# Nanobody variants against an SRPBCC family protein

The target was an SRPBCC family protein from Actinomycetota.

Target sequence: MGSIRRSQHIKCTPEKAWEIIGDPSRLHEWFPIVSCRVEGAKRWIHLANGLVFEEDIVLVDNSMRRFQYTIVNNPIVTQHLGTVDVIDDGRGECIAIYSTDMKPNVLALGIGAAANHGLTKVKKILEGTL

Starting nanobody (numbered sequentially, not by an antibody scheme): QVQLVESGGALVQPGGSLRLSCAASGRLSEFFIVRWYRQAPGKEREWVAYIYFIGNVPLYEDSVKGRFTISRDDARNTVYLQMNSLKPEDTAVYYCAADHILDFAALPYWGQGTQVTVSS

Structure prediction before any mutation:
């Protein structure tokens, strides 16, 4: 089991960050993917290389500001849980945390690199420095 | 930078067999997927076969399933496409492509292609 966590401090309210990060259909605006499509509790992620990941949306908790999803129907991913949190830092700003627990372990590293890139981009968007 | 070189394309009779090779300049174990595509004249490039290196999982387009076999040789840094029971419809330039899954934003690396012609 690979376990990866990435985080970023964002100079905006948790509510403002959650409007983007907590919306599963807006992932392409900040994660390094071409597009995503949400239908009910399902999401499809289109990568630049043409691969498609199918995902189940496991949890959207707006009070906790936690979003969880899992990759399904994949020939190499045998276990997976992705978790995204937006945490109130107690000072009017927030910390976004993106974590992944999965098999195969090496794909967790790939998702971690994408998450670090995505958190950096969403920080710039939310802080108005993009 | 990774370079991919396809080889083994030839003229063959219908029903014949051919093995294509895709040789990589880097270690194949650094890729998560290697793919074969083909493009017939005047048509769009279409996928033929994929191999995920993790778990060594092959996938095939329906029209080639049972006739084509994708495989790898890590010691030779090469992916093969064994093509059996060839049909005129298999005539195309065959390309290999490889992806480093650790870079989701990156486009795949492509080879230059090798011509396969199936005719009597």
């Amino acid at each position: 089991m690979g376990s990866i966590r990435r985080s970023q401090h964002i100079k905006c309210t948790p509510e403002k960050a959650w409007e983007i990060i907590g919306d599963p259909s807006r992932l392409h605006e900040w994660f390094p993917i071409v597009s995503c499509r949400v239908e009910g509790a399902k999401r499809w992620i289109h990568l630049a290389n043409g691969l498609v990941f199918e995902e189940d949306i496991v949890l959207v908790d707006n009070s906790m500001r936690r979003f969880q999803y899992t990759i399904v129907n994949n020939p190499i991913v045998t276990q997976h849980l992705g978790t995204v949190d937006v945490i109130d830092d107690g000072r009017g700003e927030c910390i976004a945390i993106y974590s992944t627990d999965m098999k195969p372990n090496v794909l967790a590293l790939g998702i971690g690199a994408a998450a670090n890139h995505g958190l950096t981009k969403v920080k710039k968007i939310l802080e108005g420095t993009l | 930078q990774v370079q991919l070189v396809e080889s083994g394309g030839a003229l063959v009779q219908p029903g014949g067999s051919l093995r294509l090779s895709c040789a990589a300049s880097g270690r194949l174990s650094e890729f998560f997927i290697v793919r074969w595509y083909r493009q017939a004249p005047g048509k769009e490039r279409e996928w033929v076969a994929y191999i995920y290196f993790i778990g060594n999982v092959p996938l095939y387009e329906d029209s080639v399933k049972g006739r084509f076999t994708i495989s790898r040789d890590d010691a030779r840094n090469t992916v093969y496409l064994q093509m059996n029971s060839l049909k005129p419809e298999d005539t195309a330039v065959y390309y290999c492509a490889a992806d480093h899954i650790l870079d989701f934003a990156a486009l795949p690396y492509w080879g230059q292609g090798t011509q396969v012609t199936v005719s009597s």

All structures and outcomes here were computed, and none rests on a binding measurement.

## 1. V57L and L102D

In the starting design, which served as the first parent, V57 in CDR2 rested on target I76, and L102 in CDR3 lay against target G110. Computed binding went down sharply with V57L and L102D, and the variant could not be placed reliably. A carboxylate may have been poorly suited to the nonpolar helix surface around that glycine, although the two substitutions were not separated.

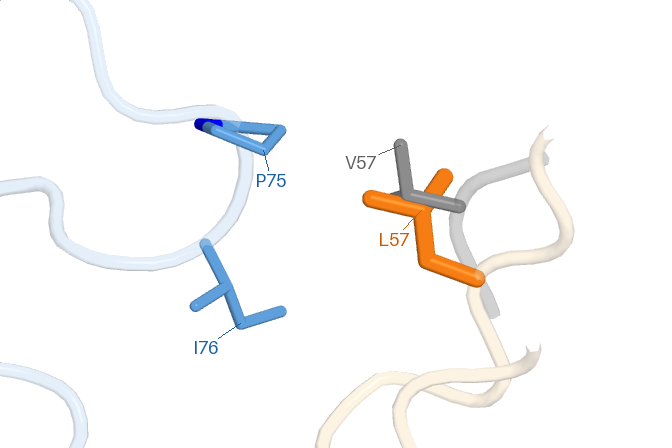
V57L near target P75 and I76, with the old side chain in gray, the new one in orange and target residues in blue. The close-ups each come from a single predicted structure, whose polar contacts are dashed; a bond that most other predictions lack is treated as absent in the text.

## 2. I101Q

Glutamine replaced CDR3 residue I101, which only grazed target L107. The variant was expected to be a weaker binder and was set aside. No dependable binding mode emerged, but the loss suggested that even this lightly engaged position preferred a hydrocarbon side chain to a polar amide.

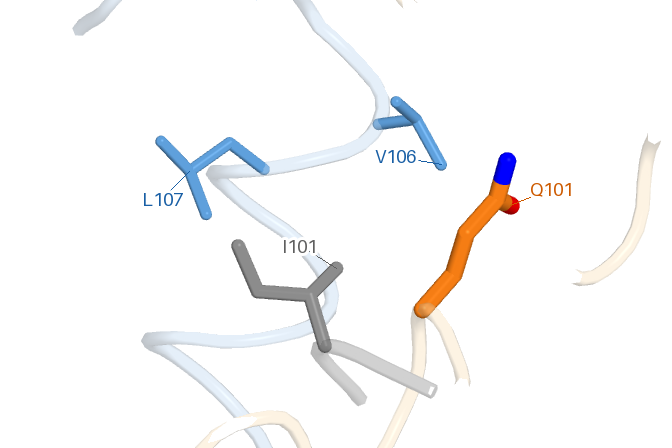
I101Q laid onto the parent's pose, beside target V106 and L107.

## 3. Y52F and D99G

Y52F removed the hydroxyl from a CDR2 ring that sat on target P75 and I76, while D99G removed a CDR3 side chain that touched target N49. Computed binding was essentially unchanged, and the parent was kept.

F52 held both ring contacts and added target L51, whereas G99 had no lasting partner. Binder Y37 and the backbone of binder F104 gained hydrogen bonds to target N49, and binder A105 met target L47. In exchange, binder L102, F104 and P108 lost their packing on target G110, A114 and N49, respectively. These gains and losses may have cancelled out.

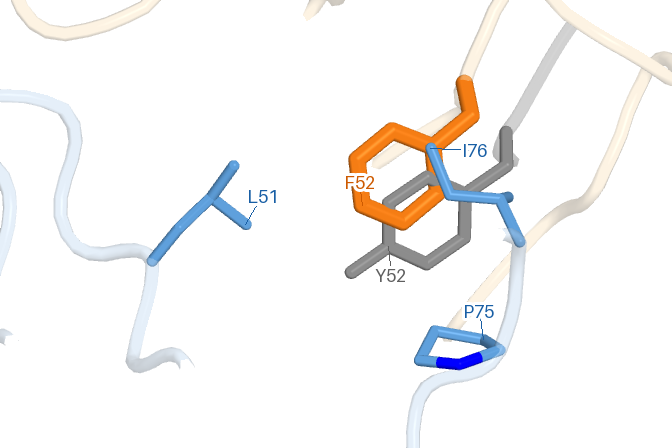
Y52F with target L51, P75 and I76.

## 4. F104R and A105F

This variant put arginine and phenylalanine at adjacent CDR3 positions. Binder F104 had nestled among target P32, L47, F53, I111 and A114, while binder A105 had just brushed target P32 and A48.

The pair was predicted to impair binding severely and was dropped. The complex was too uncertain for new contacts to be read. Placing a charge in a hydrophobic pocket was the likeliest cause, though extra bulk at binder position 105 could have contributed.

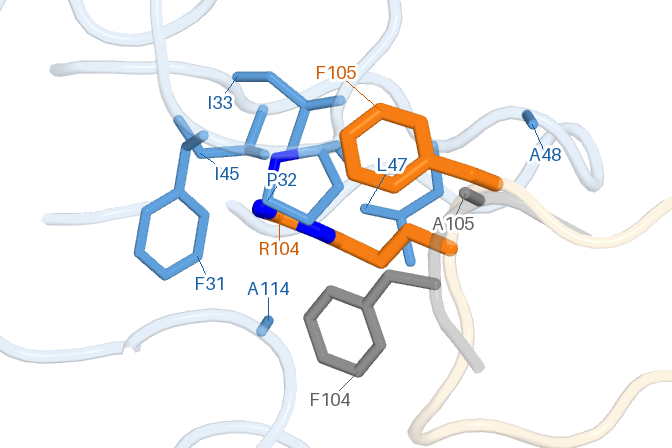
F104R and A105F superimposed on the parent's pose, among target residues including P32, L47, A48 and A114.

## 5. F32W and Y52E

F32W enlarged a CDR1 ring that leaned on target V106, and Y52E put an acid in place of the ring covering target P75 and I76. The result was expected to be a much weaker binder, so the parent stayed. No trustworthy pose was found. Glutamate probably could not replace an aromatic face against proline and isoleucine, and tryptophan may also have been hard to accommodate.

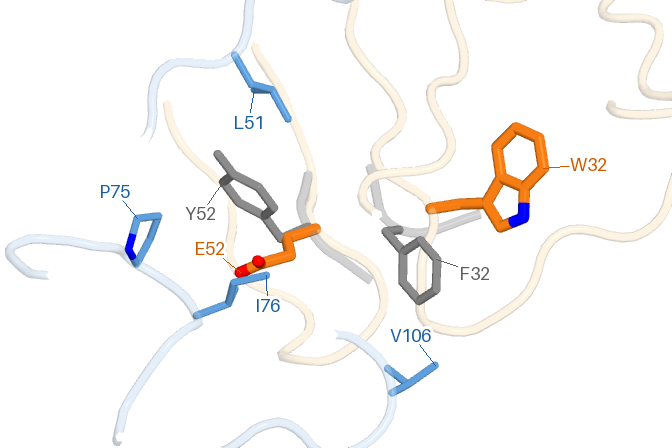
Y52E and F32W laid onto the parent's pose, with target L51, P75, I76 and V106.

## 6. D99E

D99E added one methylene to the binder side chain that touched target N49. Computed binding went down, and the substitution was not retained. The variant's placement was uncertain. Since the charge was unchanged, the extra length may have fitted poorly beside the target loop.

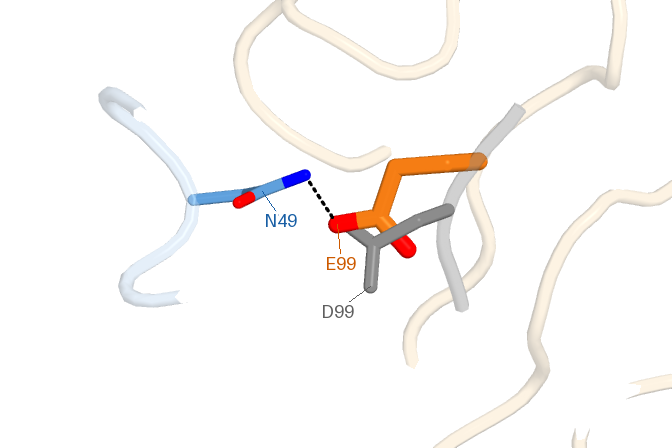
D99E next to target N49.

## 7. L107I and P108T

Late in CDR3, isoleucine and threonine replaced binder L107 and P108, which had contacted target A48 and N49, respectively. Together they were predicted to impair binding, and neither was kept. No reliable interface was obtained. Losing proline's rigidity while adding β-branched residues may have altered the shape of CDR3.

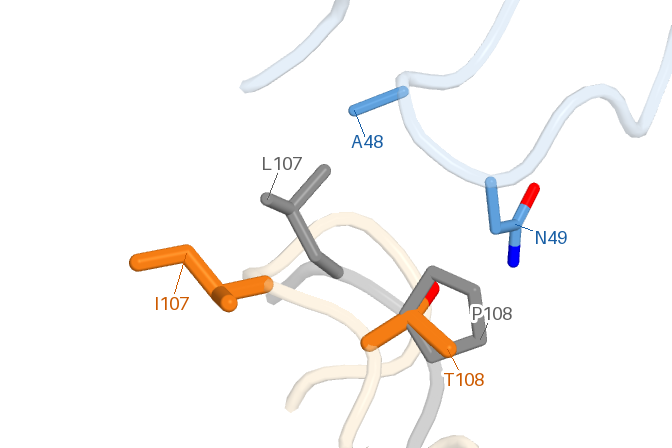
P108T and L107I beside target A48 and N49.

## 8. F32Y and L102G

F32Y added a hydroxyl to the binder ring on target V106, and L102G removed the side chain lying on target G110. Computed binding went down steeply, leaving the parent in place. The variant had no well-defined position on the target. Glycine would be expected to give up helix packing and loosen CDR3, but its effect was not isolated from that of the tyrosine.

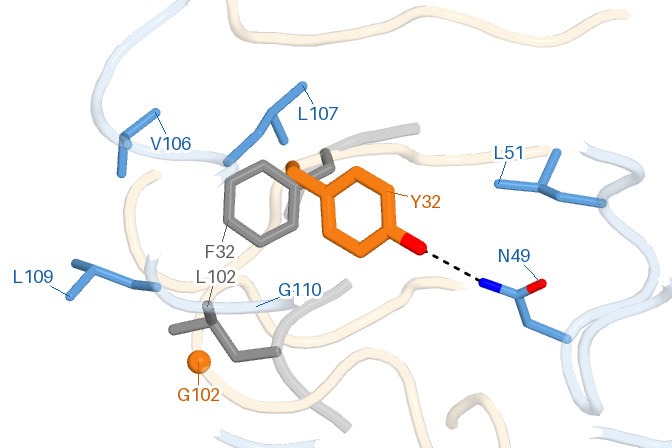
F32Y and L102G with target residues including V106, L107 and G110.

## 9. I101V

I101V trimmed one carbon from the binder residue that skimmed target L107. This variant was expected to be a stronger binder and became the parent.

V101 lightly touched target L51 and L107. Elsewhere, binder F31 gained a contact with target V106, and binder L107 left target A48. The smaller nonpolar side chain may have let neighboring loops settle differently, though its own faint contacts did not explain the gain.

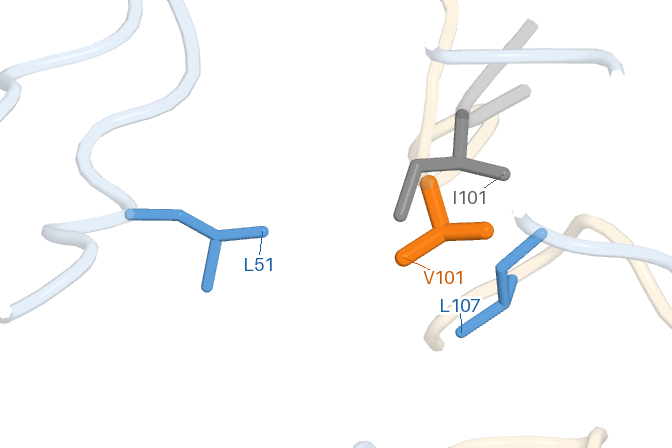
I101V near target L51 and L107.

## 10. D99A and H100N

Alanine replaced binder D99, which rested against target N49, and asparagine replaced binder H100, which scarcely reached the same residue. Computed binding went up, and both substitutions were carried forward with I101V.

A99 kept the contact, while N100 formed a backbone hydrogen bond to target N49. Binder R35 now packed against target G50 and hydrogen-bonded to its backbone, and binder Y52 reached target L51. Binder I54 lost target P104 and V106, and binder F104 lost target P32. Smaller, neutral residues plausibly allowed a closer fit around the target's N49 loop, but neither substitution could be credited alone.

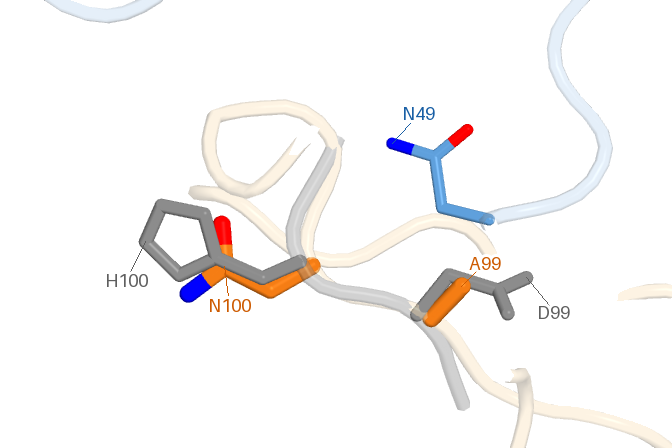
D99A and H100N beside target N49.

## 11. V101F

V101F introduced an aromatic ring where the new parent's valine sat against target L51. It was predicted to impair binding, so valine stayed.

F101 touched target L51 and I76, but binder N100 lost its hydrogen bond to target N49, and binder I54 came away from target L107. The ring seemed to gain its extra contact by displacing its neighbors.

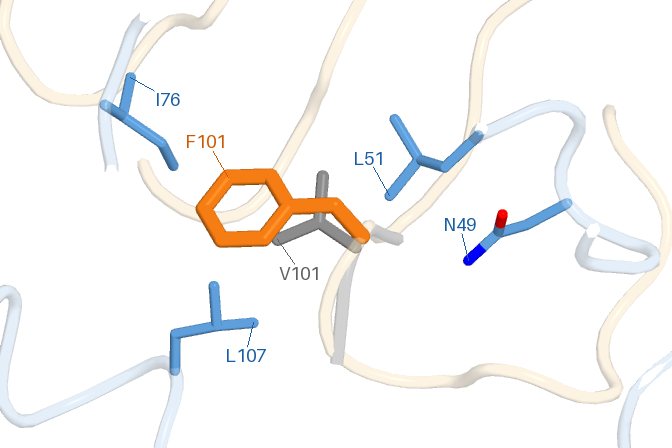
V101F among target N49, L51, I76 and L107.

## 12. F31L and P108A

Binder F31, lying on target V106, became leucine, and binder P108, lying on target N49, became alanine. The variant was expected to be a far weaker binder and was not adopted.

Neither new residue held a steady contact, and the nanobody shifted. Binder F32 picked up target I76 and L107, and binder I33 met target L51. Meanwhile, binder Y52, I54 and A99 lost target L51, L107 and N49, respectively. One or both of the original side chains probably helped set the binder's orientation.

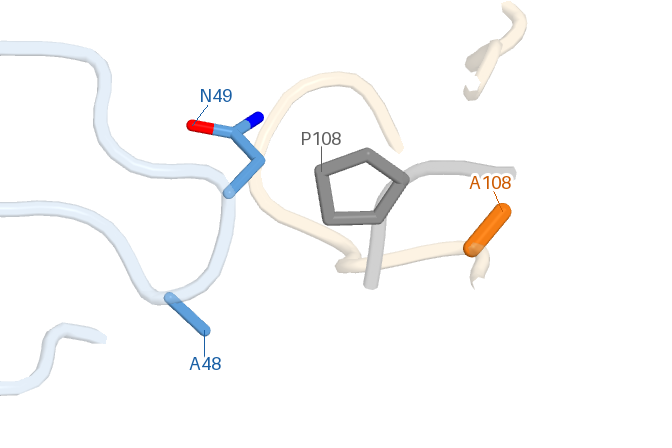
P108A near target A48 and N49.

## 13. I54L and L102I

These substitutions changed branching without changing size. Binder I54 had touched target L107, and binder L102 had spanned target V106, L107 and G110. Computed binding went down, and the parent was retained.

L54 reached target P104 and V106 as well as L107, while I102 lost target V106. Leucine at binder position 102 may have followed the helix better, although the contacts did not settle which substitution was responsible.

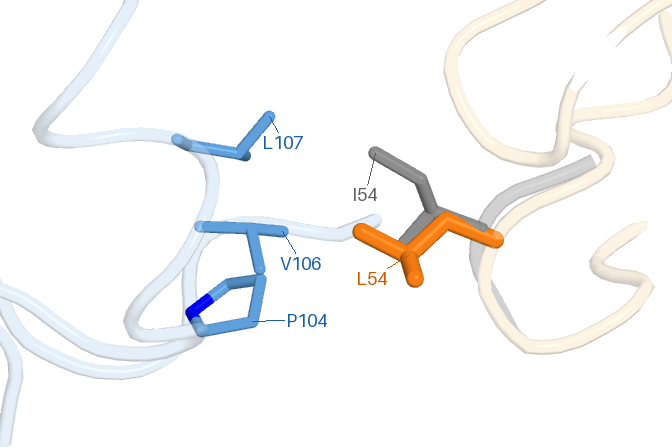
I54L with target P104, V106 and L107.

## 14. Y52D and V101T

Aspartate replaced binder Y52, which covered target L51, P75 and I76, and threonine replaced binder V101, which also met target L51. The combination was predicted to impair binding greatly and was discarded.

D52 retained only target I76, while T101 still touched target L51. Binder R35 lost its hydrogen bond to target N49 and its packing on target G50, and binder I54 lost target L107. A new contact from binder F53 to target V106 and a hydrogen bond from binder N56 to the backbone of target P75 did not compensate. Polar groups facing a hydrophobic patch were the likely problem.

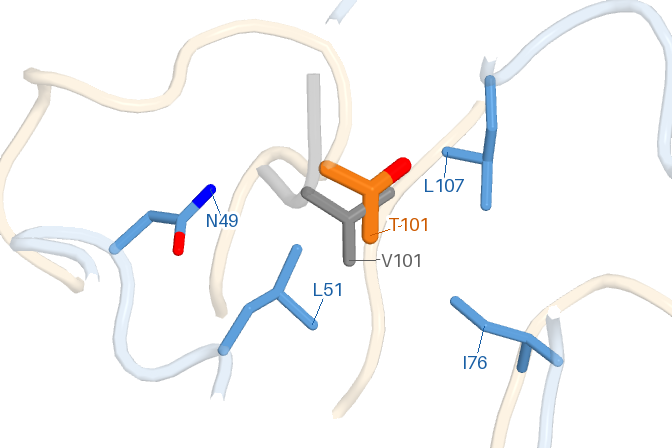
V101T among target N49, L51, I76 and L107.

## 15. F32Y and V101I

F32Y altered a binder residue with no stable target contact in this parent, and V101I restored isoleucine at the position touching target L51. Computed binding stayed about level, and neither substitution was carried forward.

Y32 remained disengaged. I101 contacted target L51 and L107, while binder I54 lost target L107, possibly an even trade. Valine's earlier advantage may have depended on the surrounding sequence or been masked here by F32Y.

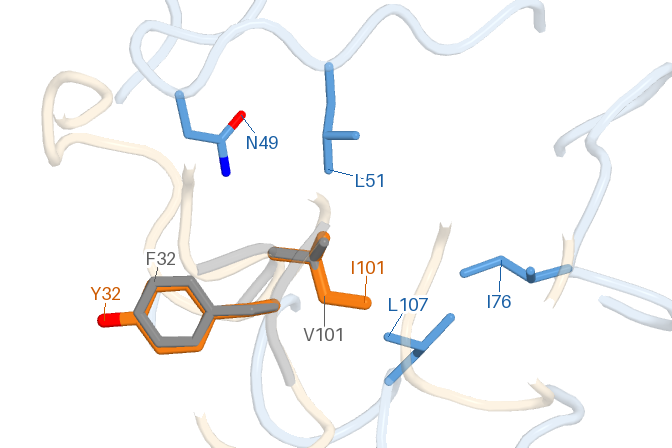
V101I and F32Y with target N49, L51, I76 and L107.

## The final design and what the predictions favored

The best design was variant 10, carrying D99A, H100N and I101V. It was expected to be a much stronger binder than the starting nanobody, and its interface was modelled with moderate confidence.

Final sequence: QVQLVESGGALVQPGGSLRLSCAASGRLSEFFIVRWYRQAPGKEREWVAYIYFIGNVPLYEDSVKGRFTISRDDARNTVYLQMNSLKPEDTAVYYCAAANVLDFAALPYWGQGTQVTVSS

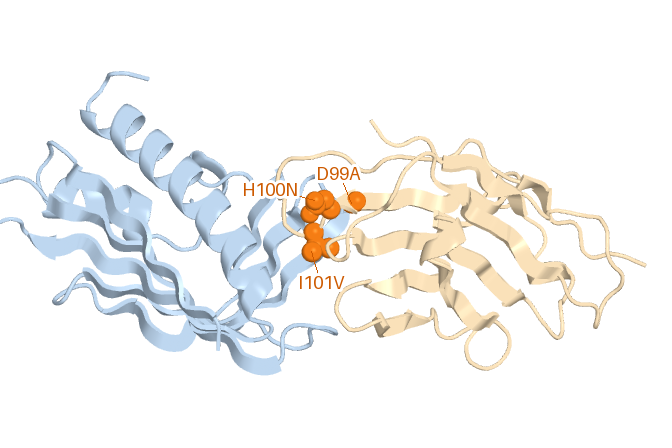
The final complex, with the target in pale blue, the binder in pale orange and side chains that differ from the start as orange spheres.

The predictions favored a binder that hydrogen-bonded to target A48, N49 and G50 and covered the nonpolar surfaces around them. Binder R35 bonded to the target backbone there, and the backbones of binder N100, D103, F104 and A106 supplied further hydrogen bonds. Nearby, the preferred binder residues were a compact, neutral pair at 99 and 100 and a modest aliphatic side chain at 101.

The hydrophobic contacts came chiefly from an aromatic ring at binder 104 in the pocket of target L47, F53, I111 and A114, another at binder 52 over target L51, P75 and I76, and leucine at binder 102 along the target helix. Keeping binder F31 and P108 was also favored.

Single substitutions argued against a longer acid at binder 99 and against glutamine or a bulky ring at 101. Paired substitutions argued, less directly, against charges at binder 52, 102 and 104.